Side-chain swaps in a minibinder against YoaB

The target is the RutC family protein YoaB from Bacillariophycidae.

Target sequence: MPITRLGTDANPNMASAVVHNGILTTMGVIDVTKDANLEQQAQNILDKIDALLKEGGTDKSKLLTANIWLKDIGRDFAPFNTVWQKWILPDNKPIRACVEANLAFPQLLVEIQVTAAVE

Starting binder: QYYAESMSDEELEELAEEIAEEYPGADEKEIEDYAYAASFYLEAGDPDAFEQAVERIKKALAKGKPLWGVLQ

All structures and outcomes here are computed predictions, not measurements.

1. The starting binder is the current lead, and its Arg56, in helix 3, rests against target Pro12. Does R56F improve predicted binding, or is it a liability? Result: It is a predicted liability, and the lead stays. The mutant cannot be placed reliably on the target. A rigid, uncharged ring may suit this target loop less well than flexible, charged arginine.

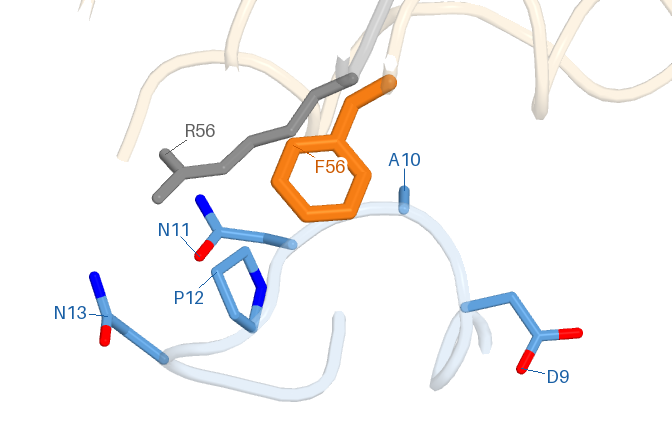
R56F near target Asn11, Pro12 and Asn13, with the old side chain gray, the new one orange and target residues blue. In every panel, a dashed line is a polar contact in that particular model; some don't hold up in repeat predictions, and the text doesn't count them.

2. Binder Ala37, in helix 2, sits against target Val32. True or false: with A37V, the binder is expected to bind less well than the current lead. Result: True, predicted binding falls, and the swap is dropped. The mutant's position is uncertain, but there may be too little room here for a branched side chain.

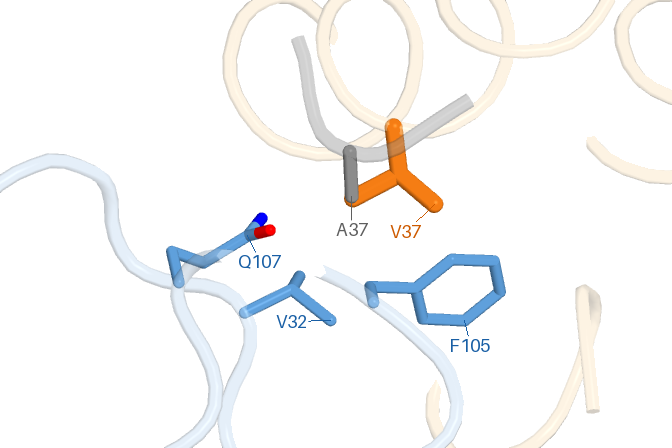
A37V beside target Val32, Phe105 and Gln107.

3. Binder Asp33 touches target Val32 and Thr33 and hydrogen-bonds to the backbone of target Lys34, a residue that binder Tyr36 also contacts. Binder Gln72 meets target Met14 and Ile30 and hydrogen-bonds to the Gly28 backbone. What would you anticipate from D33I/Y36F/Q72G? Result: A large predicted decline, with no dependable bound structure, so the lead stays. Losing side chains that bond to the target's backbone may matter, though no single swap can be blamed.

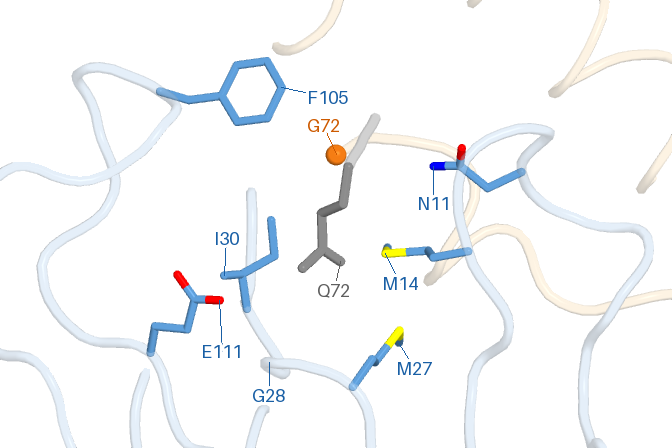
Q72G among target Met14, Gly28 and Ile30.

4. The same binder residues hold the target's Val32 to Lys34 loop and its Met14, Gly28 and Ile30. Estimate whether D33L/Y36E/Q72R improves, impairs or maintains binding. Result: It is predicted to impair binding severely and is discarded. No clear binding mode emerges. Altered charges and lost hydrogen bonds could both contribute, but the swaps cannot be separated.

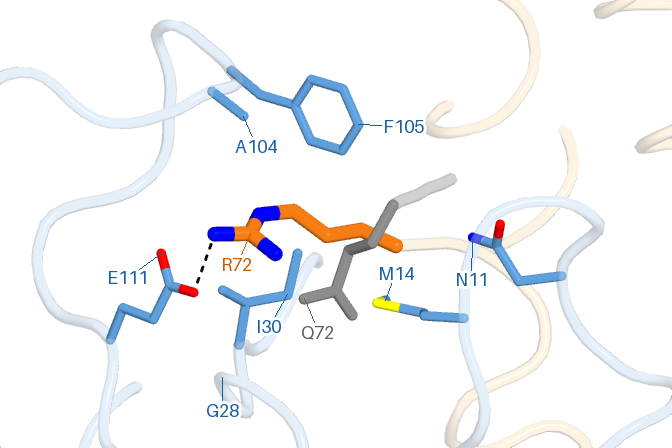
Q72R with target Met14, Gly28, Ile30 and Glu111.

5. Trp68, in the binder's terminal loop, lies across target helix residues Lys48, Ala51 and Leu52. What happens to binding when the binder carries W68E? Result: Predicted binding stays about level, and the lead keeps tryptophan. Glu68 touches target Lys48 and forms a salt bridge with it, which may offset the lost hydrophobic contact.

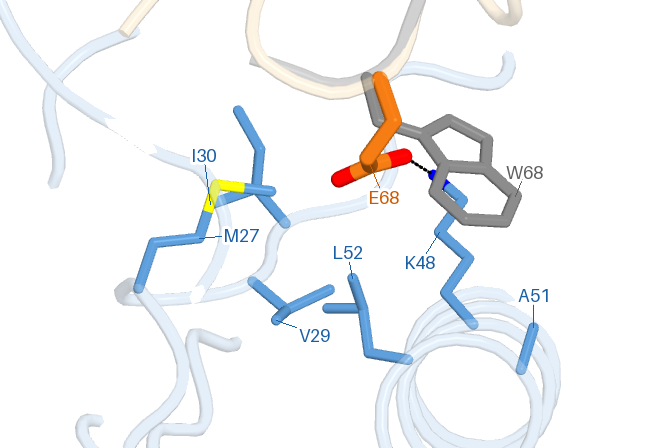
W68E facing target Lys48, Ala51 and Leu52.

6. Binder Gln72 contacts target Met14 and Ile30 and bonds to the Gly28 backbone. Does Q72V improve predicted binding, or is it a liability? Result: Neither; it is modelled as about neutral and is not adopted. Val72 lies against target Ala104 and Phe105 instead, perhaps trading a hydrogen bond for nonpolar packing.

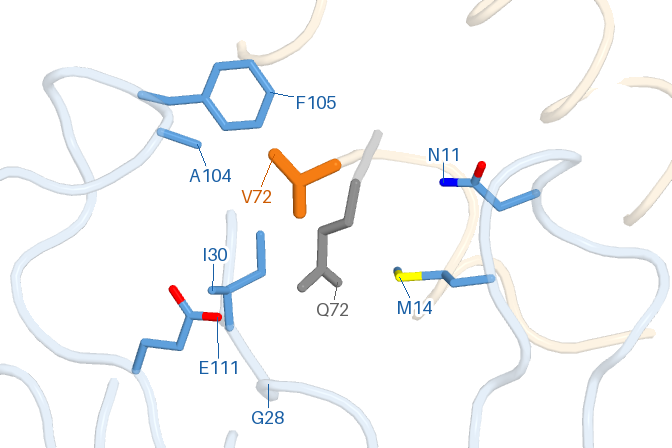
Q72V near target Met14, Gly28, Ala104 and Phe105.

7. Binder Phe40, in helix 2, presses against target Phe105 and Pro106. True or false: with F40Y, the binder is expected to bind less well than the current lead. Result: False; predicted binding is about the same, and the lead stays. Tyr40 keeps only the contact with target Pro106, suggesting that a ring against this proline is enough.

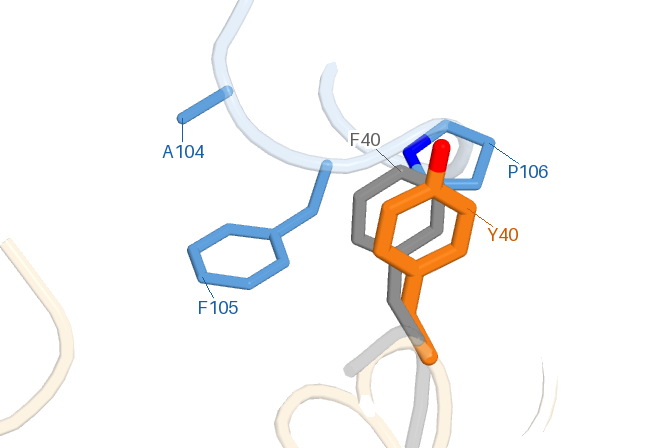
F40Y beside target Ala104, Phe105 and Pro106.

8. Leu71, in the binder's terminal loop, leans on target Phe105. If you tried L71G, what would you anticipate? Result: A steep decline in predicted binding, so leucine stays. The mutant has no trustworthy placement. Glycine presumably removes hydrophobic cover from the target's ring and may also loosen the loop.

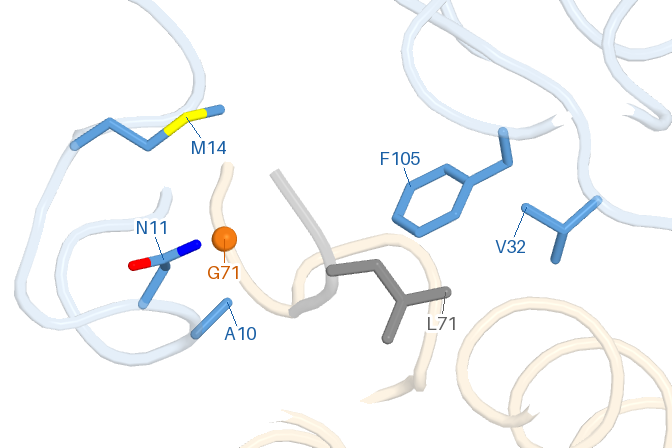
L71G laid onto the earlier design's pose, near target Met14, Val32 and Phe105.

9. Binder Lys63, in helix 3, only grazes target Asp9. Estimate whether K63R improves, impairs or maintains binding. Result: It is predicted to maintain binding and is not carried forward. Arg63 makes the same marginal contact, and keeping the positive charge probably leaves this edge of the interface much as it was.

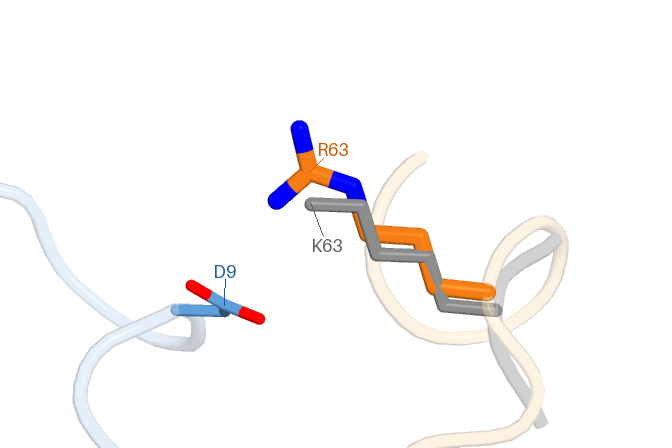
K63R near target Asp9.

10. In helix 2, binder Asp33 holds the target's Val32 to Lys34 loop, Ala37 meets target Val32, and Tyr41 touches target Phe105. What happens with D33N/A37E/Y41L? Result: Predicted binding deteriorates, and the lead stays. The new contacts are unresolved. Crowding by glutamate would fit the A37V result, but either of the other swaps could contribute.

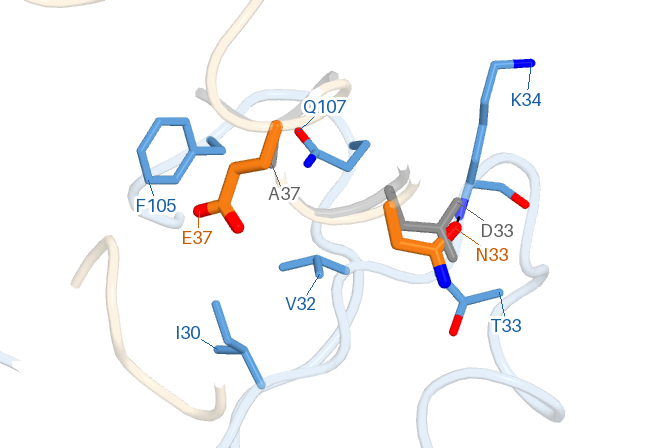
D33N and A37E by target Val32, Thr33, Lys34 and Phe105.

11. Binder Ala37 offers its methyl group to target Val32. Does A37D improve predicted binding, or is it a liability? Result: It is a major predicted liability and is dropped. No convincing complex emerges. Aspartate probably adds the cost of burying a charge to the crowding suspected with valine.

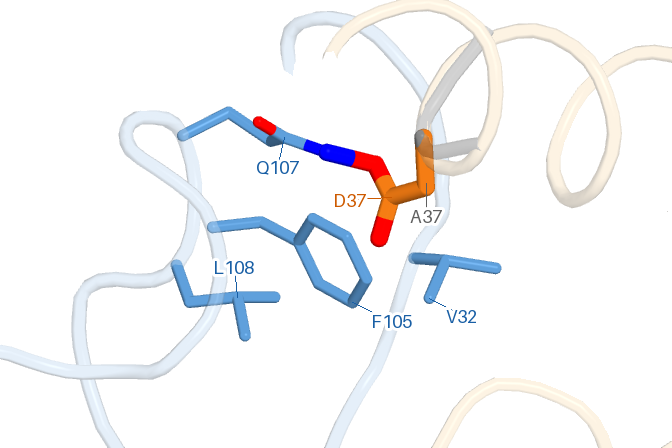
A37D near target Val32, Phe105 and Leu108.

12. Binder Tyr41 contacts target Phe105, while binder Glu28 and Ala60 have no consistent partner on the target. True or false: with E28K/Y41F/A60P, the binder is expected to bind less well than the current lead. Result: False; predicted binding improves, and this mutant becomes the lead. Phe41 still meets target Phe105, Pro60 reaches target Ala10, and Lys28 makes no lasting contact. Binder Val70 gains a backbone hydrogen bond to target Asn11. A closer fit to that target loop may explain the gain, though no swap can be credited alone.

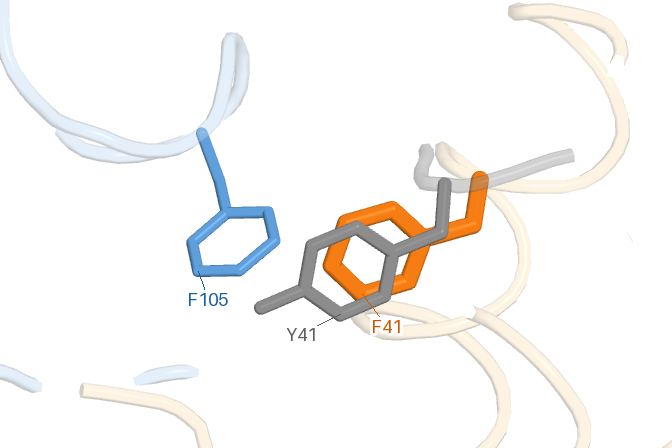
Y41F beside target Phe105.

13. In the new lead, Gln72 still touches target Met14 and Ile30 and bonds to the Gly28 backbone. What would you anticipate from Q72V now? Result: A predicted decline, so glutamine stays. Val72 contacts target Met14 and Phe105, binder Lys59 gains a salt bridge to target Asp9, and binder Tyr34 leaves target Val32. Nonpolar packing apparently no longer makes up for glutamine's contacts, so a neutral swap need not stay neutral in another background.

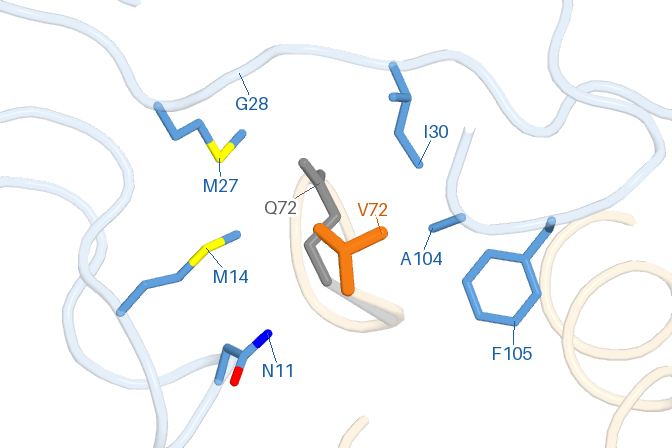
Q72V among target Met14, Gly28, Ile30 and Phe105.

14. Binder Trp68 now rests on target Lys48 and Ala51. Estimate whether W68Y improves, impairs or maintains binding. Result: It is predicted to impair binding and is dropped. Tyr68 touches target Lys48 and Leu52. The smaller ring may cover the helix less well, without the compensating salt bridge that glutamate offered.

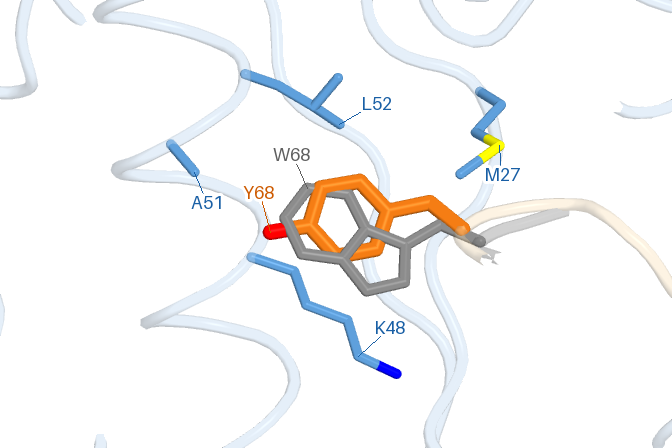
W68Y facing target Lys48, Ala51 and Leu52.

15. Binder Leu71 remains against target Phe105. What happens when the binder carries L71S? Result: Predicted binding deteriorates sharply, and the lead is unchanged. The mutant's placement is unreliable. Serine fares like glycine despite its less flexible backbone, pointing to lost hydrophobic bulk as the likely shared cause.

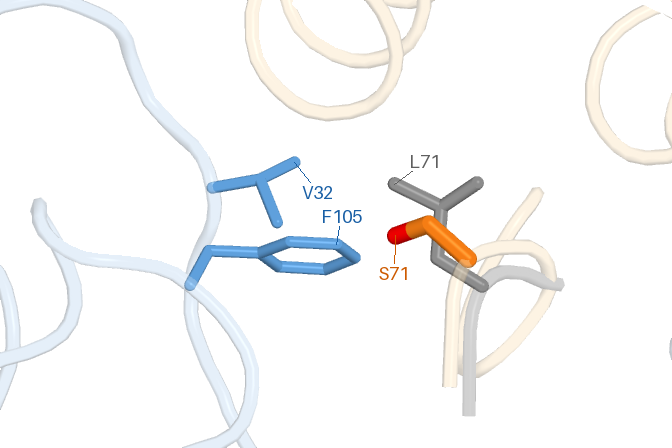
L71S near target Val32 and Phe105.

16. Binder Arg56 lies along target Pro12. Does R56Y improve predicted binding, or is it a liability? Result: It is a predicted liability, so arginine stays. Tyr56 still touches the proline, but binder Val70 loses its backbone hydrogen bond to target Asn11. As with phenylalanine, an uncharged ring may disturb the fit around this target loop.

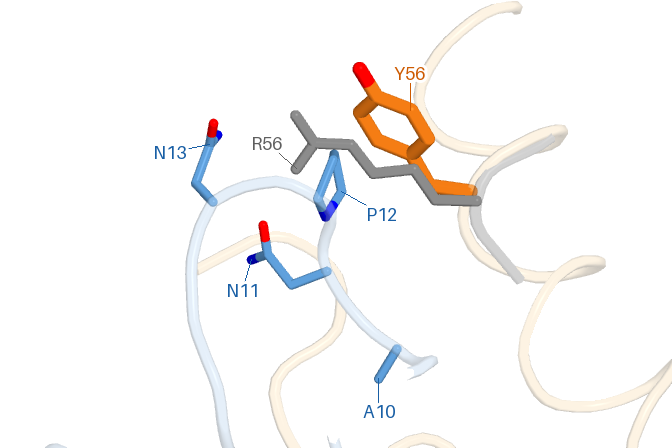
R56Y beside target Asn11, Pro12 and Asn13.

17. Val70, in the binder's terminal loop, touches target Ala10 and bonds through its backbone to target Asn11. True or false: with V70A, the binder is expected to bind less well than the current lead. Result: False; predicted binding improves, and the mutant takes the lead. Ala70 keeps the Ala10 contact, though the hydrogen bond is not seen. Binder Lys59 gains a salt bridge to target Asp9, while binder Tyr34 loses target Val32. Both shifts also accompanied the decline in mutant 13, so the contacts do not readily explain the gain.

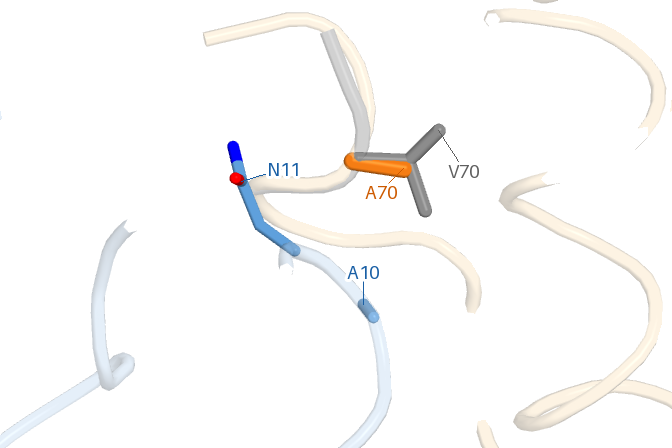
V70A next to target Ala10 and Asn11.

18. Leu67, in the same binder loop, has no persistent contact with the target. If you tried L67F, what would you anticipate? Result: A predicted improvement, and the swap joins the lead. Phe67 only brushes target Ala10, but neighboring binder Trp68 regains target Leu52. The ring may help indirectly by settling the loop against the target helix.

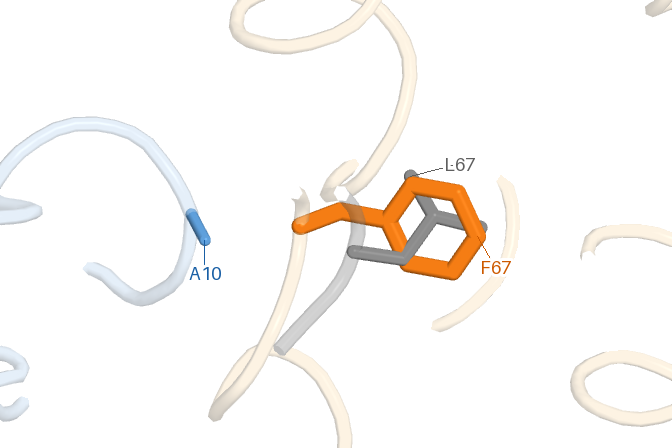
L67F near target Ala10.

19. Binder Asp33 now touches target Thr33 and Lys34, Tyr36 meets target Lys34, and Gln72 holds target Met14, Ile30 and the Gly28 backbone. Estimate whether D33L/Y36W/Q72V improves, impairs or maintains binding. Result: It is predicted to impair binding greatly, and the lead stays. No credible bound arrangement emerges. Q72V alone cost less in earlier leads, hinting that the helix 2 swaps contribute.

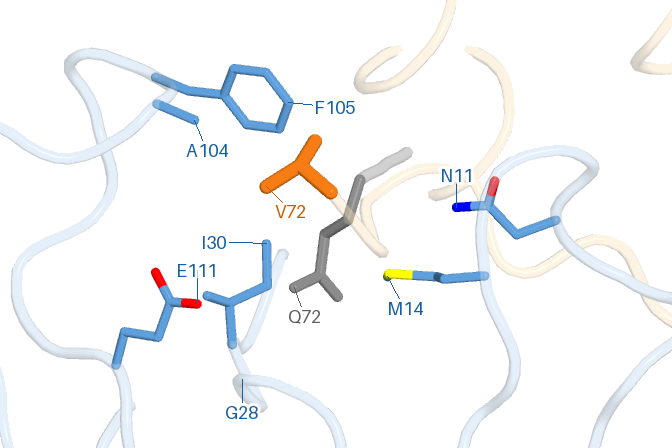
Q72V with target Met14, Gly28, Ile30 and Phe105.

The best design overall is mutant 18, which carries E28K/Y41F/A60P/L67F/V70A. It is predicted to bind far better than the starting binder, and its interface is modelled with confidence.

Final binder: QYYAESMSDEELEELAEEIAEEYPGADKKEIEDYAYAASFFLEAGDPDAFEQAVERIKKPLAKGKPFWGALQ

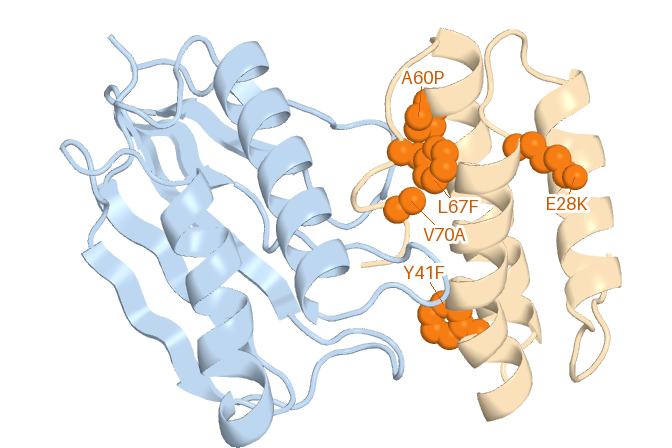
The whole final complex, with the target pale blue, the binder pale orange and the side chains that differ from the start as orange spheres.

What does this target want from a binder? The predictions favor hydrophobic cover around target Phe105 and Pro106, supplied by binder Leu71 and aromatic rings at positions 40 and 41. They also favor a small alanine at binder position 37, against target Val32. In the binder's terminal loop, they favor Phe67, Ala70 and a broad Trp68 on the target helix, although glutamate at 68 was tolerated in the starting design. Binder Gln72 supplies a hydrogen bond to the target's Gly28 backbone.

In the final model, the target's Asp9 to Pro12 loop meets binder Arg56 and Pro60, salt bridges from binder Lys59 and Lys63, and backbone hydrogen bonds from binder Gly69 and Ala70. Target Lys34 is held by binder Asp9, Asp33 and Tyr36.

The predictions disfavor bulk or negative charge at binder position 37, glycine or serine at 71, aromatic rings at 56 and tyrosine at 68. Replacing binder Asp33, Tyr36 and Gln72 together is strongly disfavored in every combination tried.